The target was tubulin-specific chaperone A from Saccharomycetales.

Target sequence: MPPSTLEIKVNAIKRLTKERGIYAQEVKDQQAQVQALKDQDADVYEIKKQEEVLEEGQRMIPELEDKIATHRQALKEYLETYSGDEDVTEAKELVA

Starting antibody Fv, numbered sequentially along each chain: VH: QVQLQQSGADLVRPGASVKLSCTASGFTIKDSYMHWVKQRPEQGLEWIGRIVPLFGRAKYAPKFQDKATLTADTSSNTAYLQLSSLTSEDTAVYYCGRLGLDPSWGQGTTLTVSS VL: DIVMTQSQKLMSTSVGDRVSITCKASQIVNDWLAWYQQKPGQSPKPLIYLATTRQTGVPDRFTGSGSGTDFTLTINNVQSDDLADYFCLQDDQLPLTFGAGTKLELK

All structures and binding effects described here were predicted by computation, and none was measured.

The first design changed G to D at position 100 in heavy CDR3, where the glycine only grazed target R15. The mutant was predicted to hold the target more tightly and became the working design. The aspartate lay at the fringe of target R15 and K18 without forming a salt bridge, so any benefit probably came from general attraction to this basic patch.

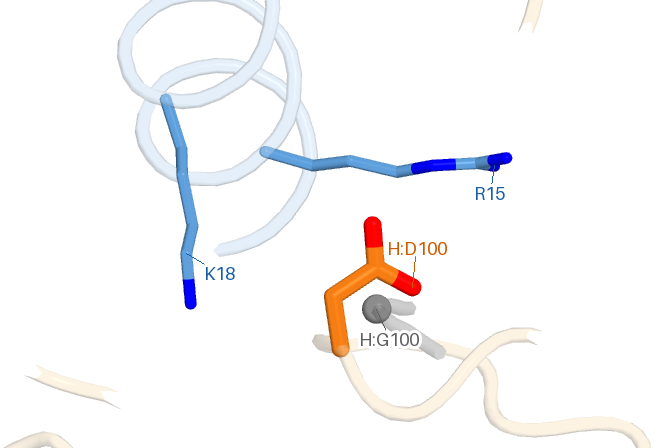
Heavy G to D at position 100 near target R15 and K18, with the old binder laid onto the new pose, the old residue gray, the new one orange and the target blue. Only one of the repeated predictions is pictured each time, with dashes for its possible hydrogen bonds; a bond that most other predictions lack is treated as absent in the text.

Next came R to L at position 57 in heavy CDR2. The arginine lay against target E26 and D29, formed a salt bridge with E26 and hydrogen-bonded to Q30 and Q33. Leucine made for a far worse predicted binder, and arginine stayed. The mutant could not be placed reliably, but leucine has no means of supplying those polar bonds.

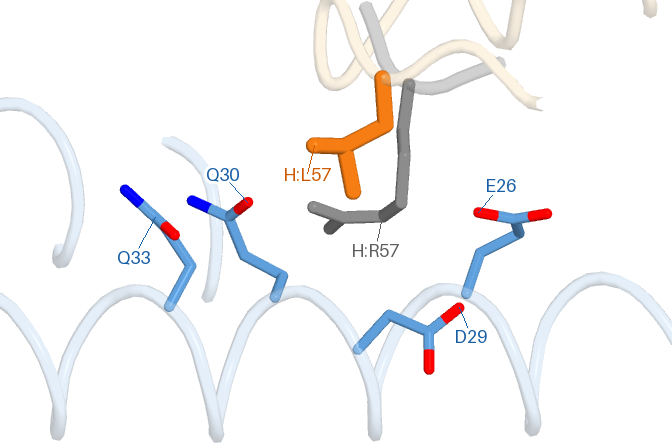
Heavy R to L at position 57, with target E26, D29, Q30 and Q33.

In the same loop, F to I at position 55 replaced a ring nestled among target Y23, E26, V27, Q30, V53 and G57. Per the model, this lowered affinity, and it was dropped. Isoleucine lost Y23 and V27, and a new salt bridge from heavy K59 to target E26 did not compensate. The site seemed to need a broader side chain.

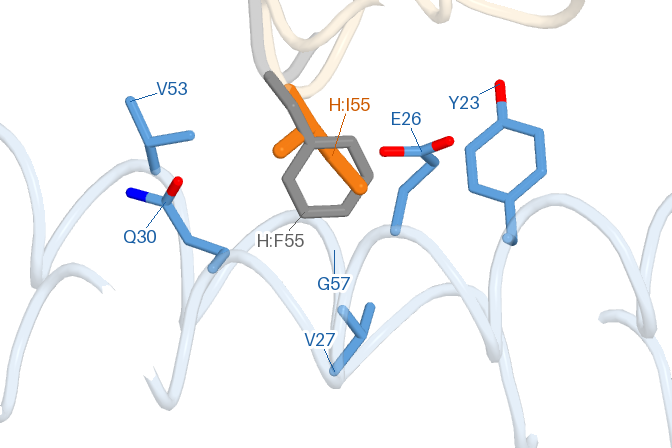
Heavy F to I at position 55, with target Y23, E26, V27, Q30, V53 and G57.

R to Y at position 98 in heavy CDR3 altered a residue with no lasting target contact. The modelled interface became neither stronger nor weaker, so the working design stood. Tyrosine did hydrogen-bond to target R15, but such a bond may only replace one with water.

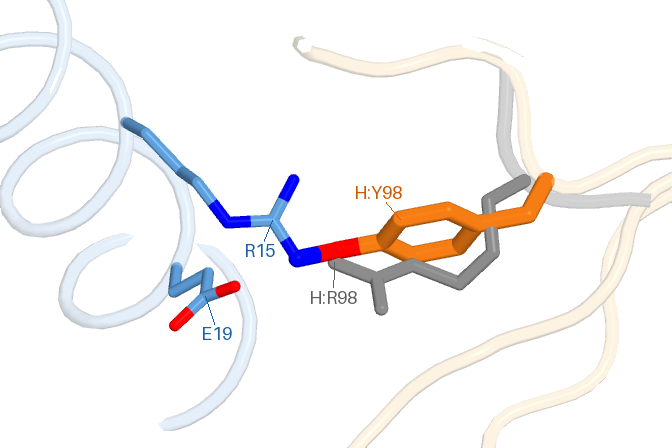
Heavy R to Y at position 98, with target R15 and E19.

In light CDR2, T to P at position 53 removed a threonine that brushed target E7 and N11. Binding was expected to decrease, and the mutation was discarded. Proline made no consistent contact; it lacks a hydroxyl and may also have strained the loop.

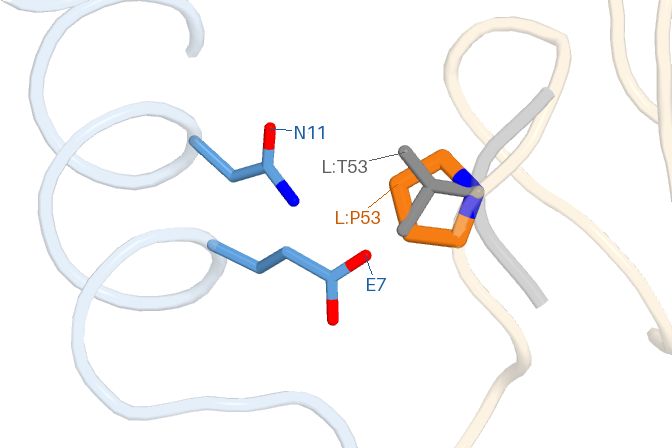
Light T to P at position 53, with target E7 and N11.

L to Y at position 101 in heavy CDR3 enlarged a side chain resting against target R15. The predicted result was unaffected binding, and leucine remained. Tyrosine touched target N11 as well as R15, suggesting that extra surface alone was worth little here.

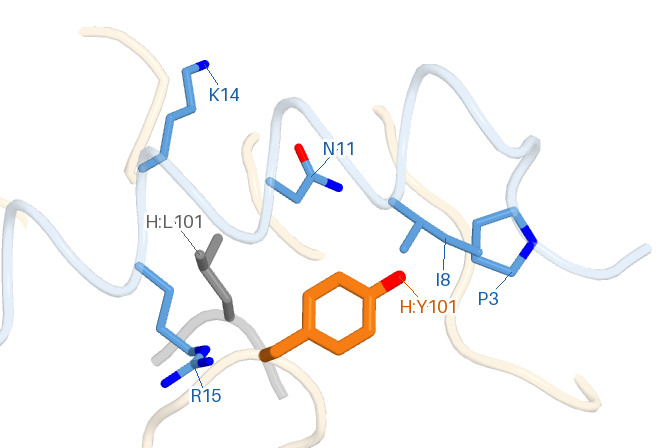
Heavy L to Y at position 101, with target residues including N11, K14 and R15.

The next design paired L to F at heavy position 54 with L to I at light position 50, both in CDR2 loops. The heavy leucine touched target Y23 and E56, and the light one N11 and K14. The pair was predicted to grip more loosely and was set aside. Isoleucine kept the same partners, while phenylalanine traded Y23 for target G57. The ring may have fitted poorly, though this design could not separate the mutations.

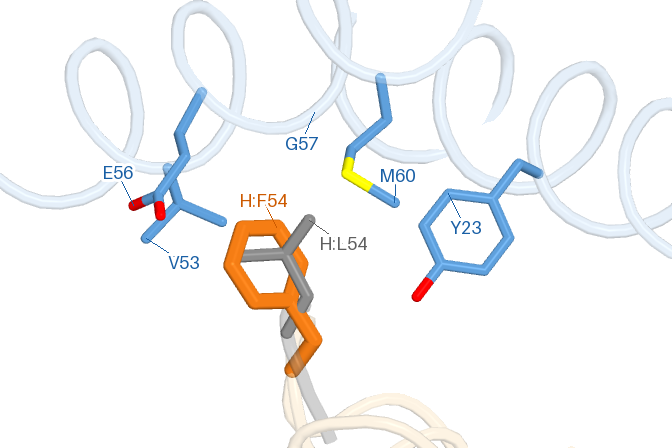
Heavy L to F at position 54, with target Y23, V53, E56, G57 and M60.

R to N at heavy position 57 was then combined with R to P at position 54 in light CDR2. The heavy arginine engaged target E26, D29, Q30 and Q33, while the light one skimmed M1 and P3. Together they made for a worse binder in the model, and neither was kept. Asparagine retained only a hydrogen bond to Q30, and proline settled against P3. The missing E26 salt bridge was a plausible cause, although proline may have contributed.

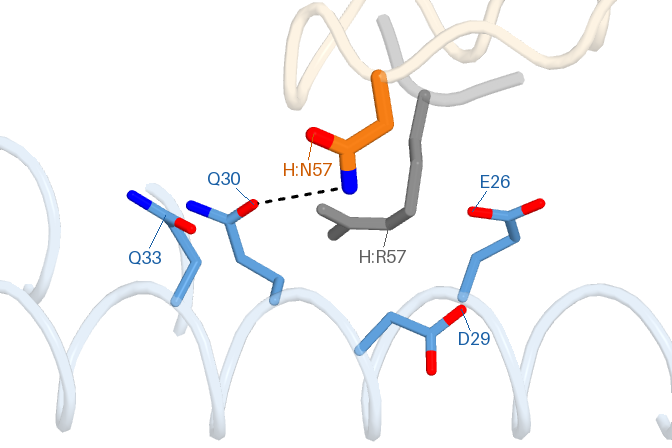
Heavy R to N at position 57, with target E26, D29, Q30 and Q33.

R to Q at heavy position 57 replaced that same arginine, with its bonds to target E26, Q30 and Q33, in a single mutation. Per the model, affinity fell sharply, so arginine stayed. Glutamine bonded only to Q30, and heavy S32 and V52 lost their hold on target Y23. Polarity alone apparently could not replace arginine's charge and reach.

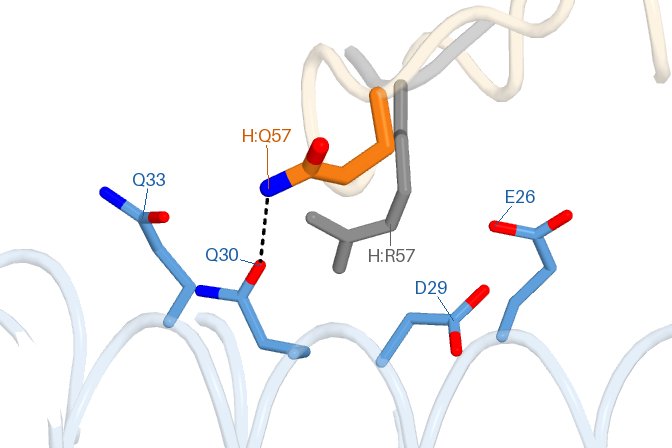
Heavy R to Q at position 57, with target E26, D29, Q30 and Q33.

Heavy CDR1 then received D to R at position 31 and Y to L at position 33. The aspartate had glancing contact with target E19 and Y23, and the tyrosine leaned on I22. The predicted interface became stronger, and this became the working design. Heavy R31 formed salt bridges with target E56 and E63, lay against E56 and M60, and hydrogen-bonded through its backbone to Y23. Heavy L33 kept the I22 contact. Reversing the charge beside an acidic patch was an attractive explanation, but neither mutation was tested alone.

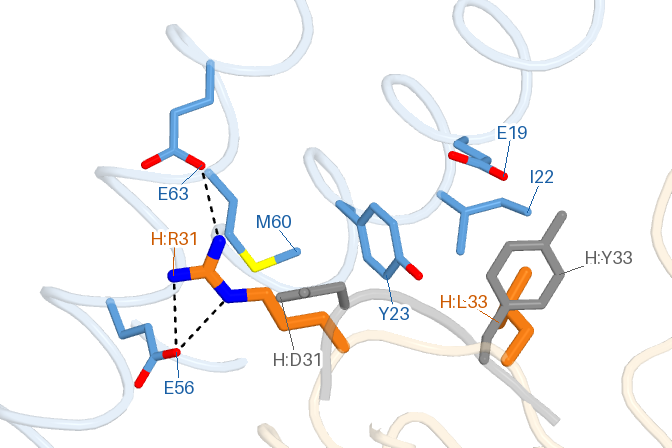
Heavy D to R at position 31 and Y to L at position 33, with target E19, I22, Y23, E56, M60 and E63.

L to A at light position 50 shortened a side chain lying against target N11. Binding was expected to stay level, and the mutation was not adopted. Alanine hardly reached N11, while heavy L99 and light D91 gained bonds to target R15. Either the leucine contributed little or those bonds offset its loss.

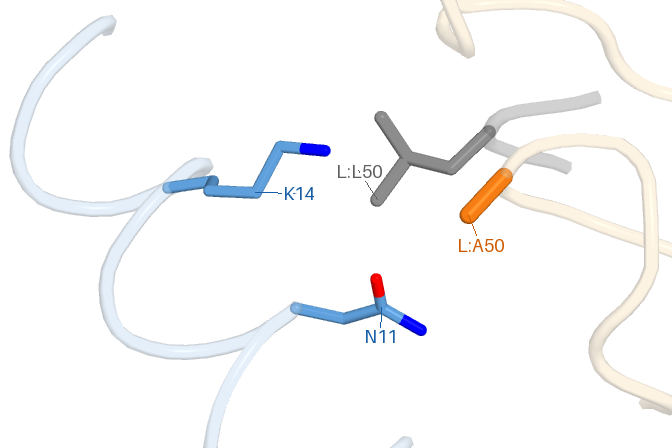
Light L to A at position 50, with target N11 and K14.

In light CDR1, D to G at position 31 removed a side chain in faint contact with target K14. The prediction came out as unaffected binding, leaving the working design in place. Glycine made no persistent contact, so the aspartate had probably added little.

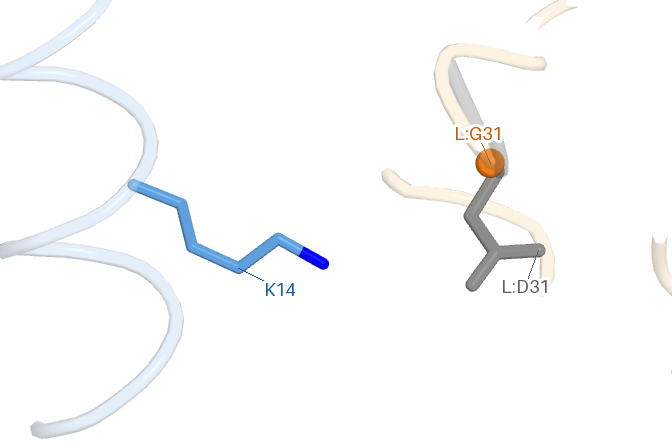
Light D to G at position 31, with target K14.

R to V at light position 54 replaced the arginine skimming target M1 and P3. The mutant was predicted to hold on about as tightly and was not kept. Valine skimmed the same residues, and light D60 gained a backbone hydrogen bond with M1. The target's N-terminus seemed undemanding about this side chain.

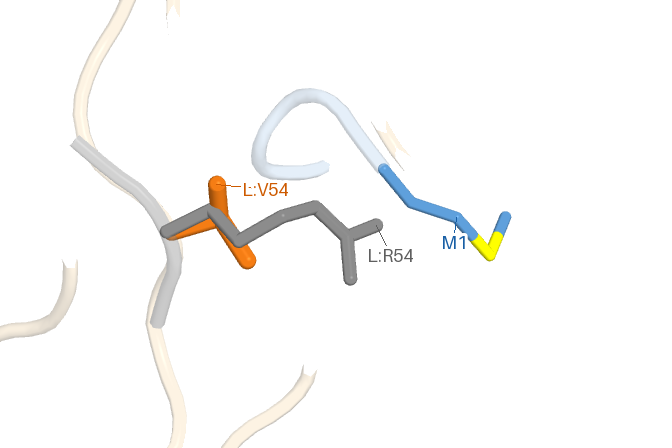
Light R to V at position 54, with target M1.

L to I at light position 50 now appeared alone, replacing the leucine beside target N11. It made for an unchanged predicted binder, and leucine stayed. Isoleucine preserved the contact. This pointed to heavy F54 as the liability in the earlier pair, although the working design had since changed.

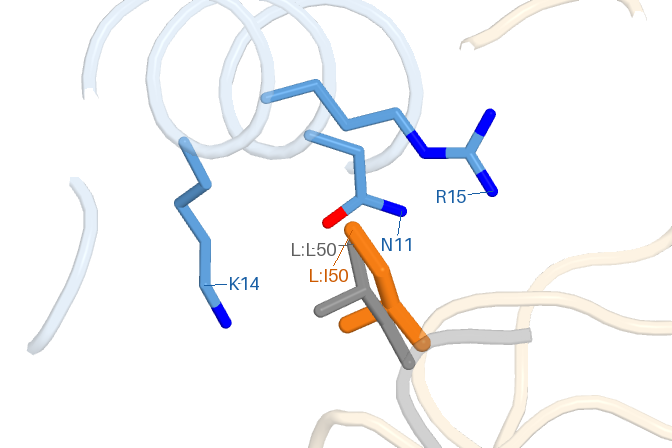
Light L to I at position 50, with target N11, K14 and R15.

In heavy CDR1, S to V at position 32 altered a serine at the edge of target Y23. Per the model, affinity dropped, so serine was retained. Valine's backbone hydrogen-bonded to Y23 and other contacts appeared, but heavy R31 no longer nestled against target E56, and light D60 lost its packing with M1. The branched side chain may have shifted the loop, though these mixed changes did not settle the cause.

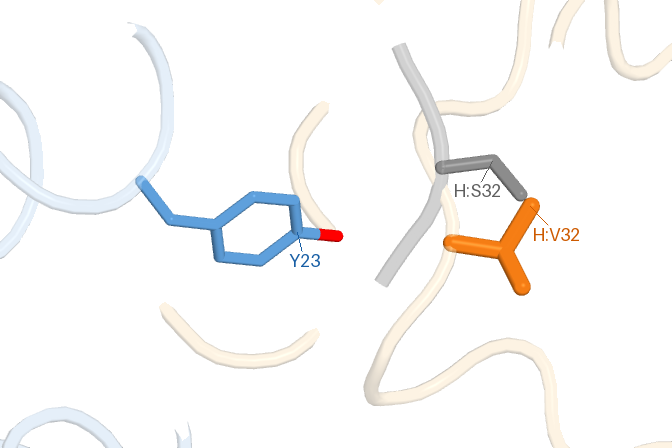
Heavy S to V at position 32, with target Y23.

L to D at heavy position 101 put an acid in place of the leucine resting against target R15. The modelled interface became stronger, and the mutation joined the working design. Aspartate kept the contact and added a salt bridge to R15, while light D91 switched its salt bridge from target K18 to R15. Since tyrosine had made no difference, charge probably mattered more than size.

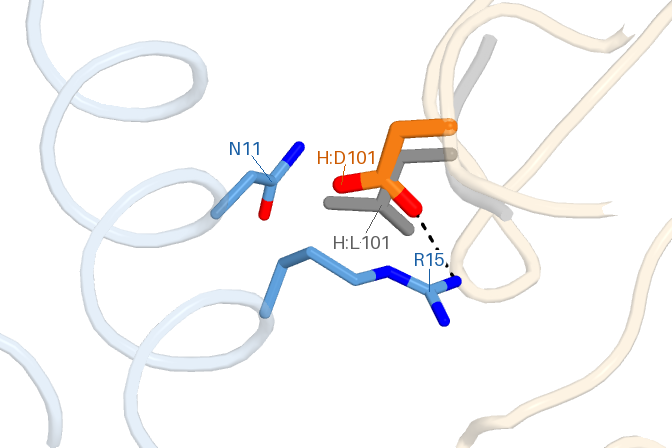
Heavy L to D at position 101, with target N11 and R15.

In light CDR3, D to E at position 92 lengthened a residue that just reached target K18. Binding was expected to stay level, and aspartate remained. Glutamate hydrogen-bonded to K18 through its backbone, while light D31 came near the like-charged target E90. The longer side chain found no salt bridge, perhaps explaining the lack of gain.

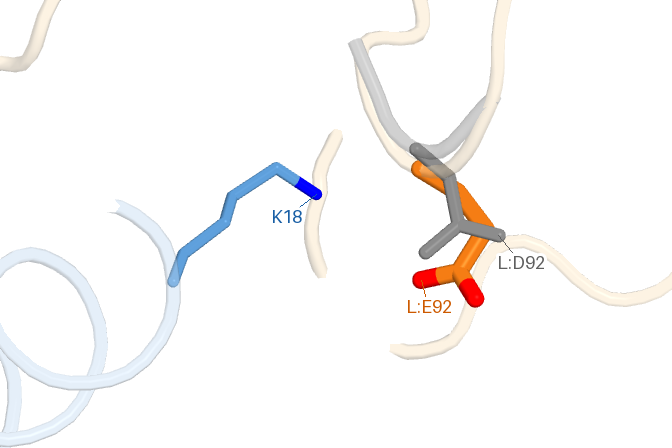
Light D to E at position 92, with target K18.

F to N at heavy position 55 removed the ring then seated against target E26, Q30, V53 and G57. The predicted outcome was poorer binding, and phenylalanine stayed. Asparagine offered only a hydrogen bond to E26. Heavy R50 gained a salt bridge there, but heavy R31 and L54 each lost contacts. As with isoleucine, a smaller residue apparently could not fill the site.

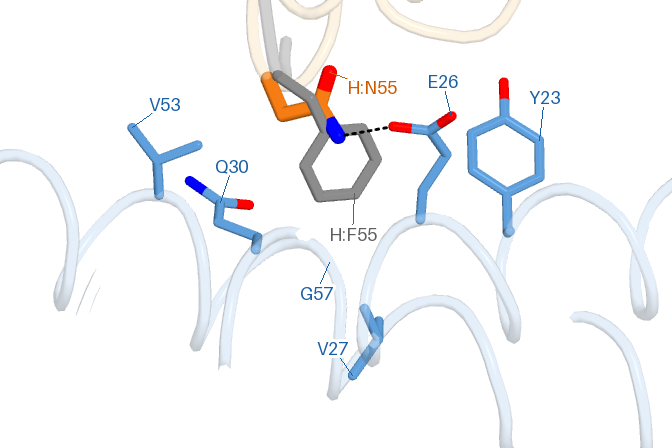
Heavy F to N at position 55, with target Y23, E26, V27, Q30, V53 and G57.

The best design overall carried the heavy mutations D to R at position 31, Y to L at position 33, G to D at position 100 and L to D at position 101. It was predicted to bind far better than the starting antibody, with a confidently modelled interface.

Final sequences: VH: QVQLQQSGADLVRPGASVKLSCTASGFTIKRSLMHWVKQRPEQGLEWIGRIVPLFGRAKYAPKFQDKATLTADTSSNTAYLQLSSLTSEDTAVYYCGRLDDDPSWGQGTTLTVSS VL: DIVMTQSQKLMSTSVGDRVSITCKASQIVNDWLAWYQQKPGQSPKPLIYLATTRQTGVPDRFTGSGSGTDFTLTINNVQSDDLADYFCLQDDQLPLTFGAGTKLELK

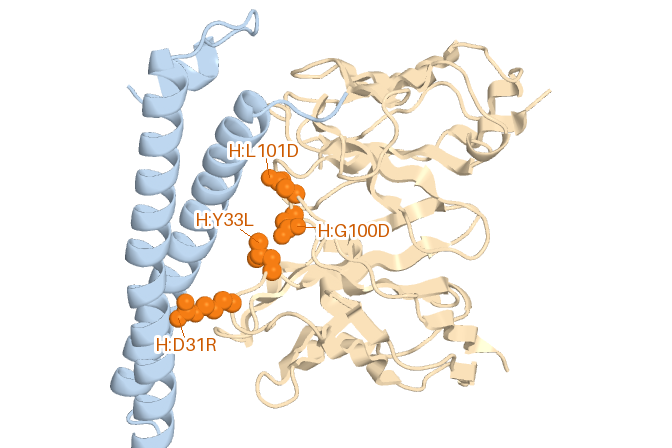
The whole final complex, with the target pale blue, the binder pale orange and side chains differing from the start as orange spheres.

The predictions favored matching the target's charged helical patches around a well-filled packing site. Target E26, Q30 and Q33 called for arginine at heavy 57, and the surface beside V53 and G57 for phenylalanine at heavy 55. Arginine at heavy 31 suited target E56 and E63, though it was tested only alongside leucine at heavy 33. The basic patch at target R15 and K18 favored aspartates at heavy 100 and 101, even with the former close to target E19. Light W32, never varied, rested against target K14, R15 and K18, and light T53 ended up hydrogen-bonded to E7 and N11.

The predictions argued against neutral residues at heavy 57, smaller ones at heavy 55, valine at heavy 32, proline at light 53 and, less certainly, phenylalanine at heavy 54. Single mutations at heavy 98 and light 31, 50, 54 and 92 made little predicted difference, even when they added a hydrogen bond.